Student: The target is a putative transcriptional regulator from the Terrabacteria group.

Target sequence: MKPLAEYRKQKNMTQLQLHKATGIPVSSIAMYETGQRTPSLARARKLADYFDVSTDDIFFGNKVHEKRAITIGNQSKLA

Starting antibody Fv, its heavy (HC) and light (LC) chains each numbered sequentially: VH: QVQLVQSGAEVKKPGASVKVSCKASGYNITKRELNWVRQAPGQGLEWMGWIEPIVENADYAQKVQGRVTMTADTSTSTAYMDLRSLRSDDTAVYYCARLGPRRRKRNLGVWGQGTTVTVSS VL: DIVMTQTPLSLSVTPGQPASISCKSSQSLLRSTGLYYLYWYLQKPGQPPQLLIYEVTKRASGVPDRFSGSGSGTDFTLKISRVEAEDVGIYYCMQNKLNRRTFGQGTKVEIK

The predicted pose of the binder on its target:
């Protein structure tokens, strides 16, 4: 879950501020950021919506497979 | 019905400061990012920054960094933009605008009526 | 910050004729969400800006279907199929890719 910490830090936020923004407990955020725990789908959606990233970014980080699985839009197609 | 109502016009001298207010109704001001945009006479729109009231976090455009502070008072449902060390090229209409709540609507959809600030010697 | 460049800066259009406005960004506006964060606004004389188009192609509520948006990557276009008197104003493209918004210079549309 390294990408979650990066998203948070890019907005100059503490874990407490992210808790205030999303309702997710600070202890859970800490575990997601260290990779000790994977967020539920509901929490992953909250984080993805807050940071404007894909849910795969929250589950797996900002890896290549977000481009294969998530980036299908009106403008592009996967082969 | 969501509304943003701004404070009245201001005339200032160079070097002074101005504080423009933006009162929100029809929604909880703490829940949504609020942006400030200005427009000099005959010129285009210039984004100045945003504030997230619940997290007390803000970001500012580079051009006004160091001279602007954006705040919110949740008890009065009012946001403020304080611009210091005014120059003549700060003469503009200042708008507050609310950011949409969902990724597909991350647009500035609700705008205040604008506040004219005139900086003249 | 992402620079947004509009062309032309001014259009004078015979009523009922089409108009086309180009907007180019200094980098791709695509995010990992698969969405382009490109918006069009109309500012009518004496009014604050109002949203016309979001997500490149989608009309905001109440916007007539004579307005259409298109584009991808860094190149975007707003078209008005038949310009009417109420369409007079300044059109802006805006991006919101990096949580730091920037606008194009604006395109003033007038009726001949």
């Amino acid at each position: 879950m390294k990408p979650l910490a990066e998203y948070r830090k890019q907005k100059n936020m503490t874990q407490l501020q992210l808790h205030k923004a999303t309702g997710i407990p600070v202890s859970s955020i800490a575990m997601y950021e260290t990779g000790q725990r994977t967020p539920s789908l509901a929490r992953a959606r909250k984080l993805a919506d807050y940071f404007d990233v894909s849910t795969d970014d929250i589950f797996f980080g900002n890896k290549v497979h977000e481009k294969r699985a998530i980036t299908i839009g009106n403008q592009s197609k996967l082969a | 019905q969501v509304q943003l109502v701004q404070s009245g016009a201001e005339v200032k001298k160079p070097g002074a400061s101005v504080k423009v207010s933006c009162k929100a109704s029809g929604y909880n001001i703490t829940k949504r990012e609020l942006n400030w945009v200005r427009q000099a006479p005959g010129q285009g729109l210039e984004w100045m920054g945003w504030i997230e009231p619940i997290v007390e976090n803000a970001d500012y455009a580079q051009k006004v960094q160091g001279r602007v502070t954006m705040t919110a008072d949740t008890s009065t449902s009012t946001a403020y933009m304080d611009l210091r060390s005014l120059r003549s090229d700060d003469t503009a209409v200042y708008y507050c605008a609310r950011l949409g709540p969902r990724r597909r609507k991350r647009n500035l959809g609700v705008w205040g009526q604008g506040t004219t600030v005139t900086v003249s010697s | 910050d992402i620079v947004m460049t509009q062309t032309p800066l001014s259009l004078s259009v015979t009523p009922g004729q089409p108009a086309s406005i180009s907007c180019k960004s200094s980098q791709s506006l695509l995010r990992s969400t698969g969405l382009y964060y490109l918006y069009w606004y109309l500012q009518k004389p004496g009014q604050p800006p109002q949203l016309l188009i979001y997500e490149v192609t989608k009309r905001a509520s109440g916007v007539p279907d004579r307005f259409s948006g298109s584009g991808s990557g860094t190149d975007f276009t707003l078209k008005i199929s038949r310009v009417e008197a109420e369409d007079v104003g300044i059109y802006y493209c805006m991006q919101n890719k990096l949580n730091r918004r920037t606008f194009g210079q604006g395109t003033k549309v007038e009726i001949k």

Tutor: All structures and binding outcomes here are computed predictions, not measurements.

Student: What do HC R106T, LC S32I and LC Y36N do together?

Tutor: The calculation disfavors them, so the starting design remains our reference. HC Arg106 forms a salt bridge with target Asp52, and LC Ser32 hydrogen-bonds to target Asp57, while LC Tyr36 has no steady partner. Threonine lacks the charge and isoleucine the hydroxyl, which may explain why the variant has no reliable placement.

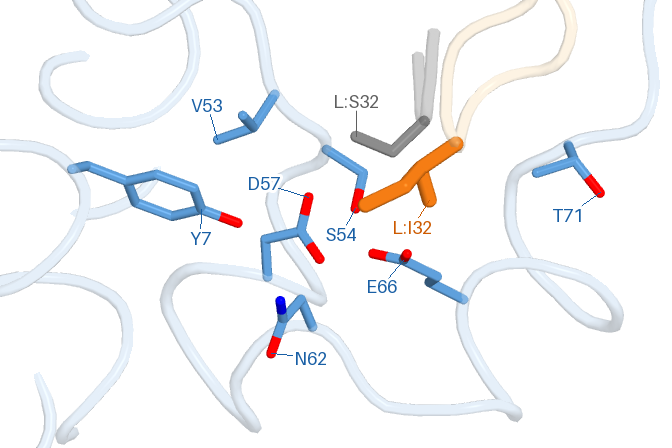
LC S32I laid onto the earlier pose, with the old side chain gray, the new one orange and target residues, including Ser54 and Asp57, blue. Throughout, dashed lines are the polar contacts of just the one model drawn; only those that persist from model to model count as bonds in the text.

Student: And HC I54L alone?

Tutor: The modelled interface improves, making this the reference. Isoleucine grazes target Lys20, and leucine also brushes Ala21. Elsewhere, hydrogen bonds appear from the HC Ala58 backbone to target Asn12, and from HC Arg102 to the target Tyr50 backbone, so the benefit may be indirect.

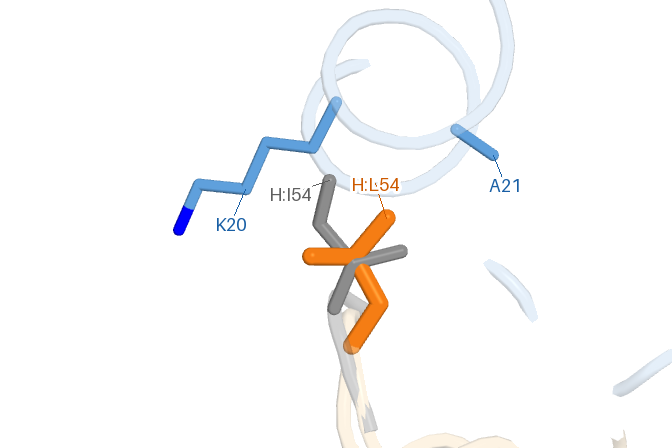
HC I54L beside target Lys20 and Ala21.

Student: How about HC N28T, T30D and E52I?

Tutor: The predicted effect is strongly negative, and no dependable pose emerges. HC Glu52 pairs with target Lys11 and hydrogen-bonds to target Tyr50, which an isoleucine side chain cannot do. The other two positions have no steady contacts in the reference, but could share the blame.

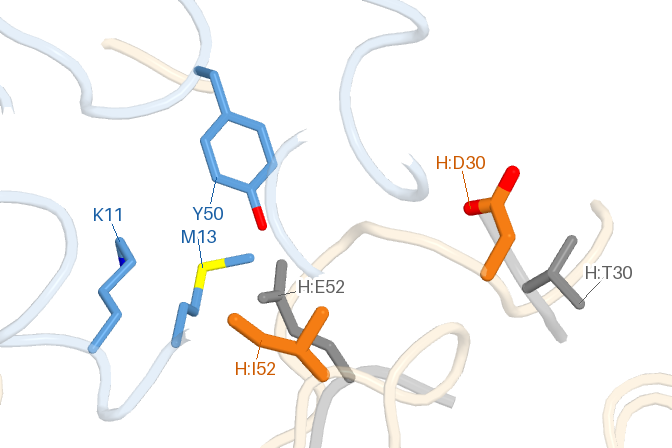
HC E52I and T30D with target Lys11, Met13 and Tyr50.

Student: What does HC I29D do?

Tutor: It is heavily disfavored, leaving the pose uncertain. HC Ile29 has no lasting target contact, so the interface offers no explanation. Perhaps a charge in place of a hydrophobic side chain disturbs the antibody's own packing.

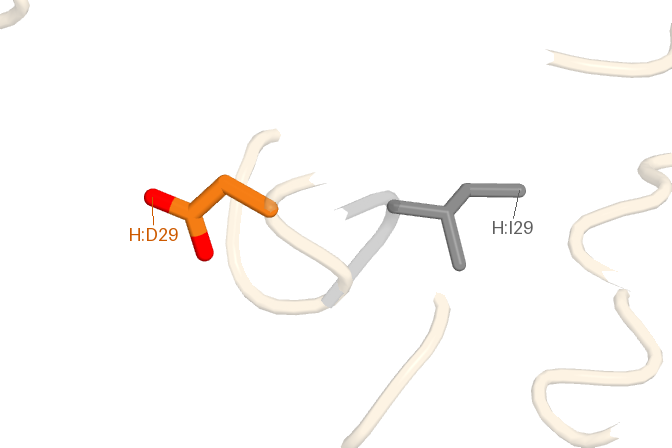
HC I29D, with no target residue near enough to draw.

Student: And HC D59Q and R102L with LC L98T?

Tutor: The modelled interface deteriorates. HC Arg102 lies against target Asp49 and Tyr50, whereas leucine only skims target Asp52. HC Gln59 bonds to the target Gln10 backbone in place of Asn12, and HC Ala58 loses its own bond to that asparagine. LC position 98 stays out of contact, and no single change can be blamed.

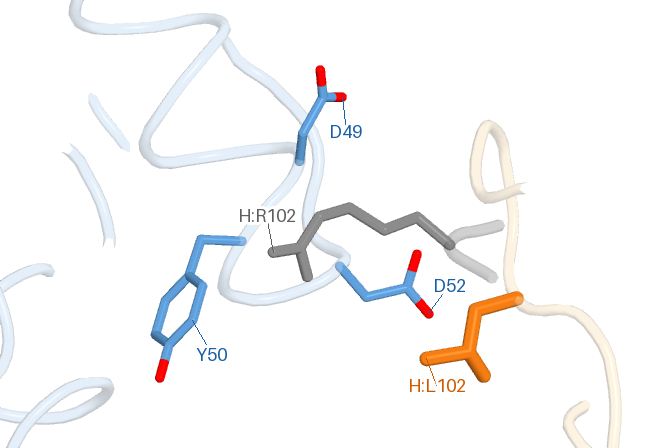
HC R102L with target Asp49, Tyr50 and Asp52.

Student: What about HC E33D, E52I and R103S?

Tutor: Their predicted effect is negative, and the pose shifts. HC Asp33 takes over the salt bridge to target Lys11, while HC Ile52 rests against target Lys11 and Met13. That apparently fails to offset losing HC Glu52's bond to target Tyr50 and HC Arg103's links to target Asp49 and the Val53 backbone.

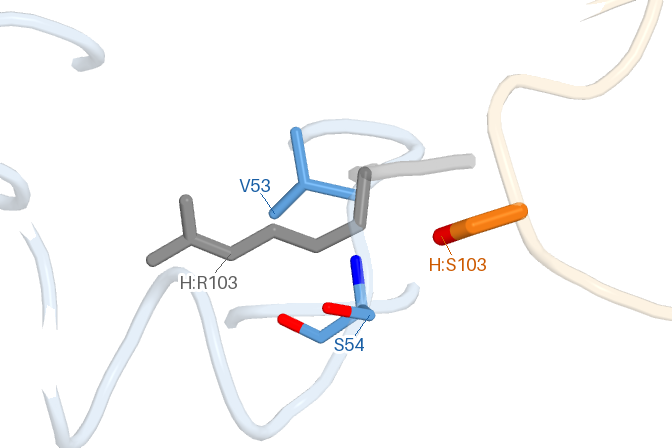
HC R103S near target Val53 and Ser54, with the old binder laid onto the new pose.

Student: How do HC A58T, HC R104G and LC L30Y fare?

Tutor: The calculation favors them, and all three join the reference. HC Thr58 keeps the backbone bond to target Asn12, HC position 104 remains without a partner, and LC Tyr30 just reaches target Ala79. HC Arg102 even loses its bond to target Tyr50, so the contacts don't explain the gain.

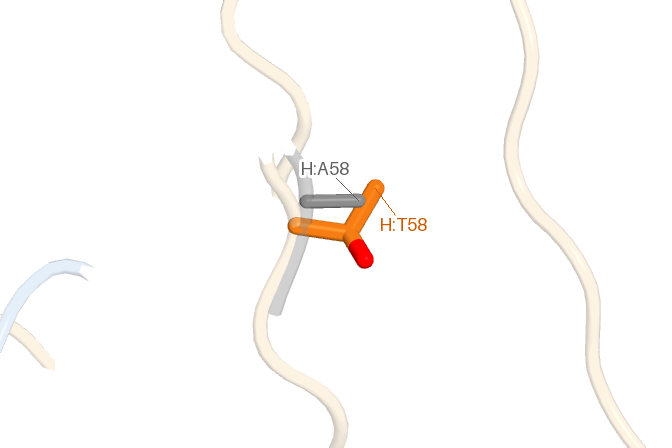
HC A58T, with no target residue close enough to show.

Student: What happens with LC S28R?

Tutor: It is disfavored by the calculation. Neither side chain steadily engages the target, yet the pose moves. HC Arg103 loses a hydrogen bond to the target Ala48 backbone, and LC Arg31 and LC Thr33 lose contacts with target Asp52, suggesting an indirect cost.

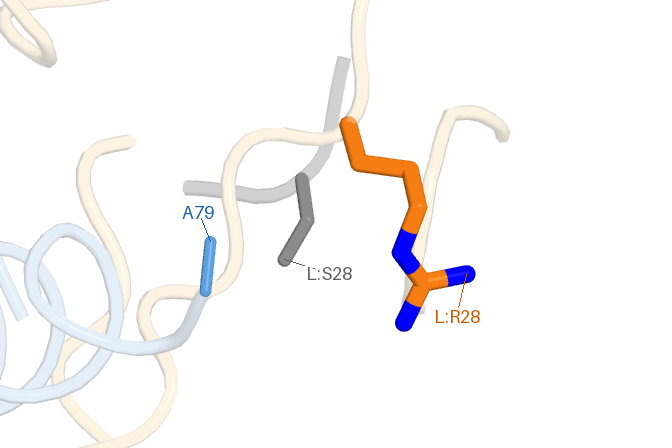
LC S28R with target Ala79.

Student: And HC K31S?

Tutor: The predicted effect is about neutral, so the reference keeps lysine. That fits a position where neither residue holds a target contact.

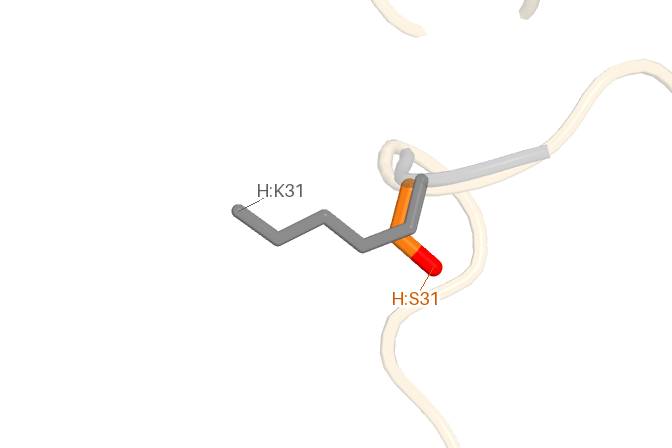
HC K31S, with no target residue within drawing range.

Student: What about HC K105R with LC K97Q and L98G?

Tutor: The predicted effect is positive, and this variant becomes the reference. LC Lys97's contact with target Ala79 disappears, and none of the new residues has a steady partner. However, neighboring LC Asn99 gains a hydrogen bond to the target Gln10 backbone. Glycine might let the loop adjust, though its role isn't isolated.

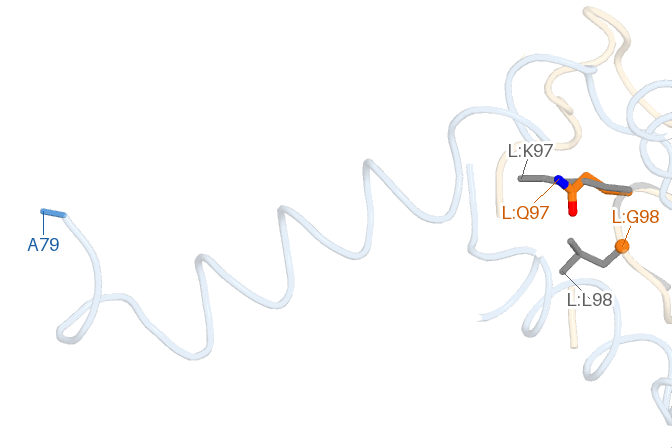
LC K97Q and L98G with target Ala79.

Student: How about HC W50E, HC N57T and LC T33Y?

Tutor: The modelled interface deteriorates sharply. HC Trp50 lies against target Lys11, but glutamate makes no steady contact despite its complementary charge. HC Thr57 still touches target Met13 but lacks asparagine's bond to the target Lys11 backbone. LC Tyr33 meets target Ser54 instead of Asp52 and Val53. Any of these losses could contribute.

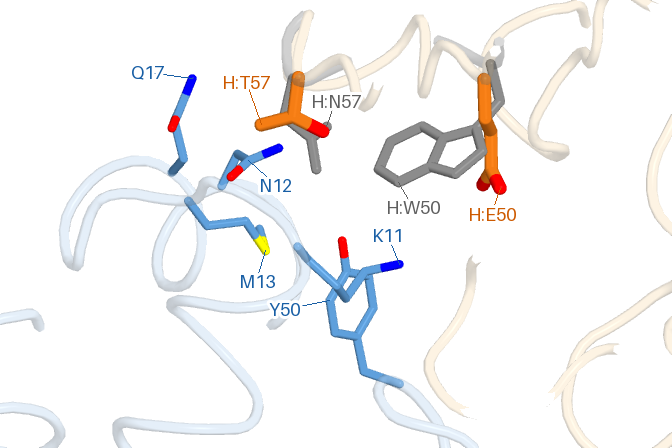
HC N57T and W50E with target Lys11, Asn12 and Met13.

Student: And HC V55Q, N57W and R103N?

Tutor: They are strongly disfavored, with no trustworthy pose. In the reference, HC Val55 nestles against target Gln17, Lys20 and Ala21, and HC Asn57 against target Met13. Larger replacements may fit poorly there, while asparagine cannot reproduce HC Arg103's salt bridge to target Asp49.

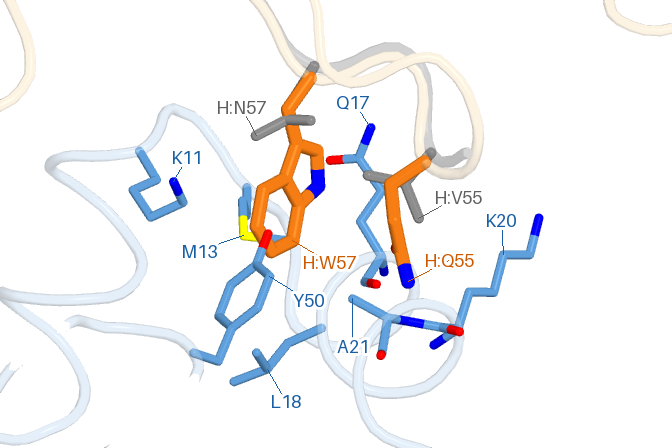
HC N57W and V55Q laid onto the earlier pose, near target Met13, Gln17, Lys20 and Ala21.

Student: What do HC E52I, R102G and R103G give?

Tutor: A negative predicted effect, with a different binding pose. Both arginines engage target Asp49 in the reference, whereas the glycines merely graze target Asp52. HC Ile52 touches target Lys11 and Met13 without glutamate's polar bonds. Lost charge pairing is a plausible cause.

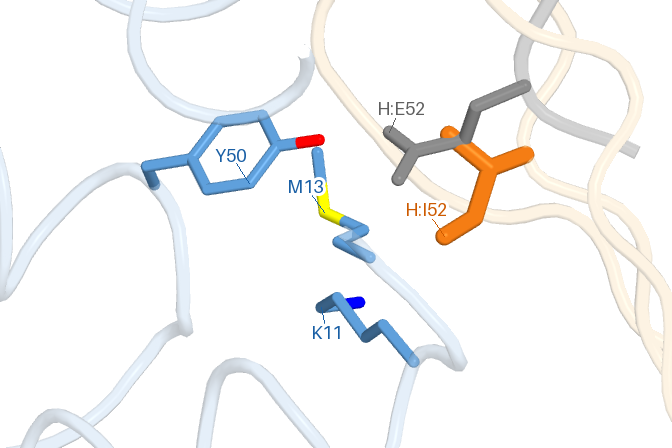
HC E52I among target Lys11, Met13 and Tyr50.

Student: What about HC N57F with LC R31E and T33S?

Tutor: The calculation disfavors this variant by a wide margin and cannot place it reliably. LC Arg31 donates hydrogen bonds to the target backbone at Phe51 and Asp52; glutamate cannot, and may repel that aspartate. Phenylalanine lacks HC Asn57's bonding amide, and serine offers target Asp52 and Val53 less surface than LC Thr33 does.

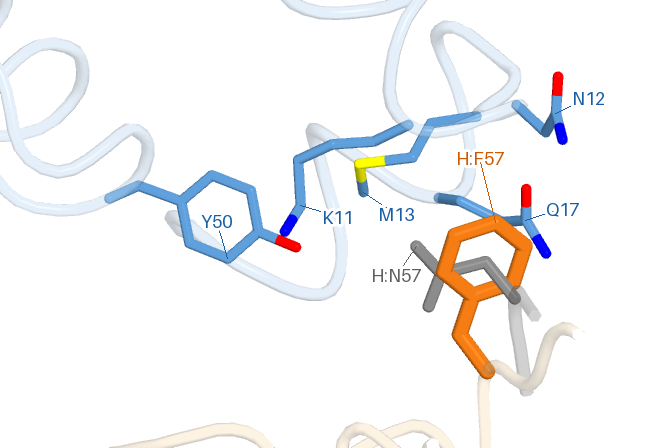
HC N57F with target Lys11, Asn12 and Met13.

Student: And HC E52D, HC R103M and LC T33F?

Tutor: The predicted effect is very negative, and the binder sits differently. HC Asp52 preserves the bonds to target Lys11 and Tyr50, but HC Met103 loses arginine's contacts. LC Phe33 lies against another patch, target Pro3, Tyr7 and Gly61. This casts more suspicion on the latter two changes, without separating them.

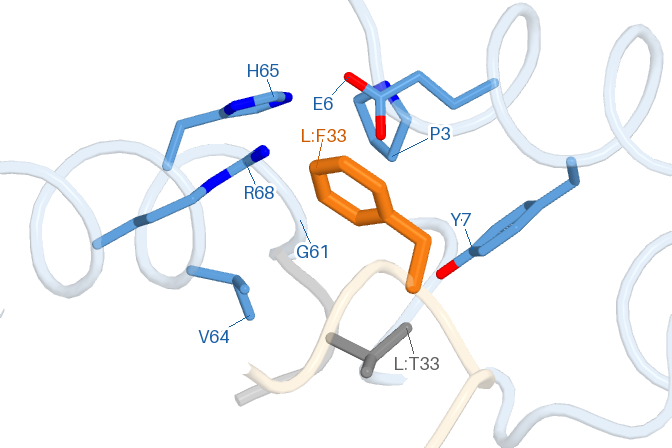
LC T33F near target Pro3, Tyr7 and Gly61, with the old binder laid onto the new pose.

Student: How do HC E52I, HC L99H and LC V56G fare?

Tutor: The modelled interface deteriorates greatly. HC Ile52 touches target Lys11 but lacks glutamate's bonds, and the other two positions have no steady contacts before or after. The pose shifts, costing HC Val55 contacts with target Gln17, Lys20 and Ala21. New bonds, including one from HC Glu33 to target Lys11, seem insufficient to compensate.

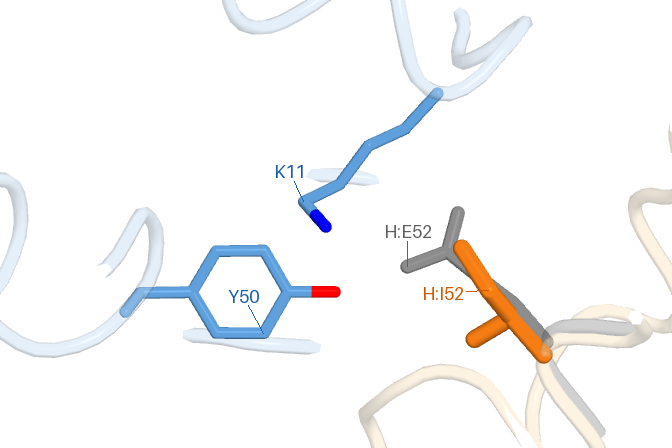
HC E52I with target Lys11 and Tyr50, the old binder laid onto the new pose.

Student: What does HC V55S do?

Tutor: It is strongly disfavored by the calculation. Serine keeps the backbone bond and packing with target Gln17 but loses target Lys20 and Ala21. HC Trp50 and HC Thr58 also lose contacts. Since this change stands alone, valine's branched, nonpolar side chain probably matters for seating the loop against that helix.

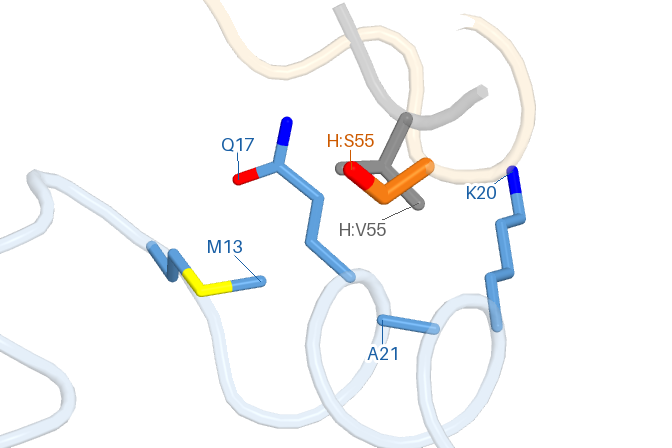
HC V55S with target Gln17, Lys20 and Ala21.

Student: Which design comes out best overall?

Tutor: The one carrying HC I54L, A58T, R104G and K105R with LC L30Y, K97Q and L98G. The calculation favors it far above the start and models its interface confidently.

Its sequence: VH: QVQLVQSGAEVKKPGASVKVSCKASGYNITKRELNWVRQAPGQGLEWMGWIEPLVENTDYAQKVQGRVTMTADTSTSTAYMDLRSLRSDDTAVYYCARLGPRRGRRNLGVWGQGTTVTVSS VL: DIVMTQTPLSLSVTPGQPASISCKSSQSLYRSTGLYYLYWYLQKPGQPPQLLIYEVTKRASGVPDRFSGSGSGTDFTLKISRVEAEDVGIYYCMQNQGNRRTFGQGTKVEIK

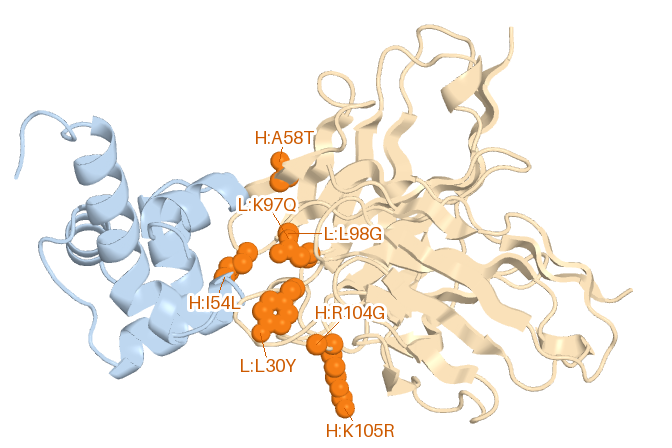
The final complex, with the target pale blue, the binder pale orange and side chains that differ from the start as orange spheres.

Student: So what does this target want from a binder?

Tutor: Around target Lys11, Asn12, Met13 and Tyr50, the predictions favor an acid at HC 52, tryptophan at HC 50, and the short polar HC Asn57 and HC Asp59. Against target Gln17, Lys20 and Ala21, they favor compact, nonpolar HC Val55.

For the target's acidic stretch, they favor positive charges and hydrogen-bond donors: HC Arg102 and HC Arg103 at target Asp49; HC Arg106, LC Arg31 and LC Tyr37 at target Asp52; and LC Ser32 at target Asp57, with small LC Thr33 alongside. Apart from HC Val55, these preferences rest on grouped changes or modelled contacts alone.

The predictions argue against removing those charges, putting bulky rings at HC 57 or LC 33, making HC 55 polar, or placing an acid at HC 29. The favored variants alter the margins of the interface and leave its central side chains in place.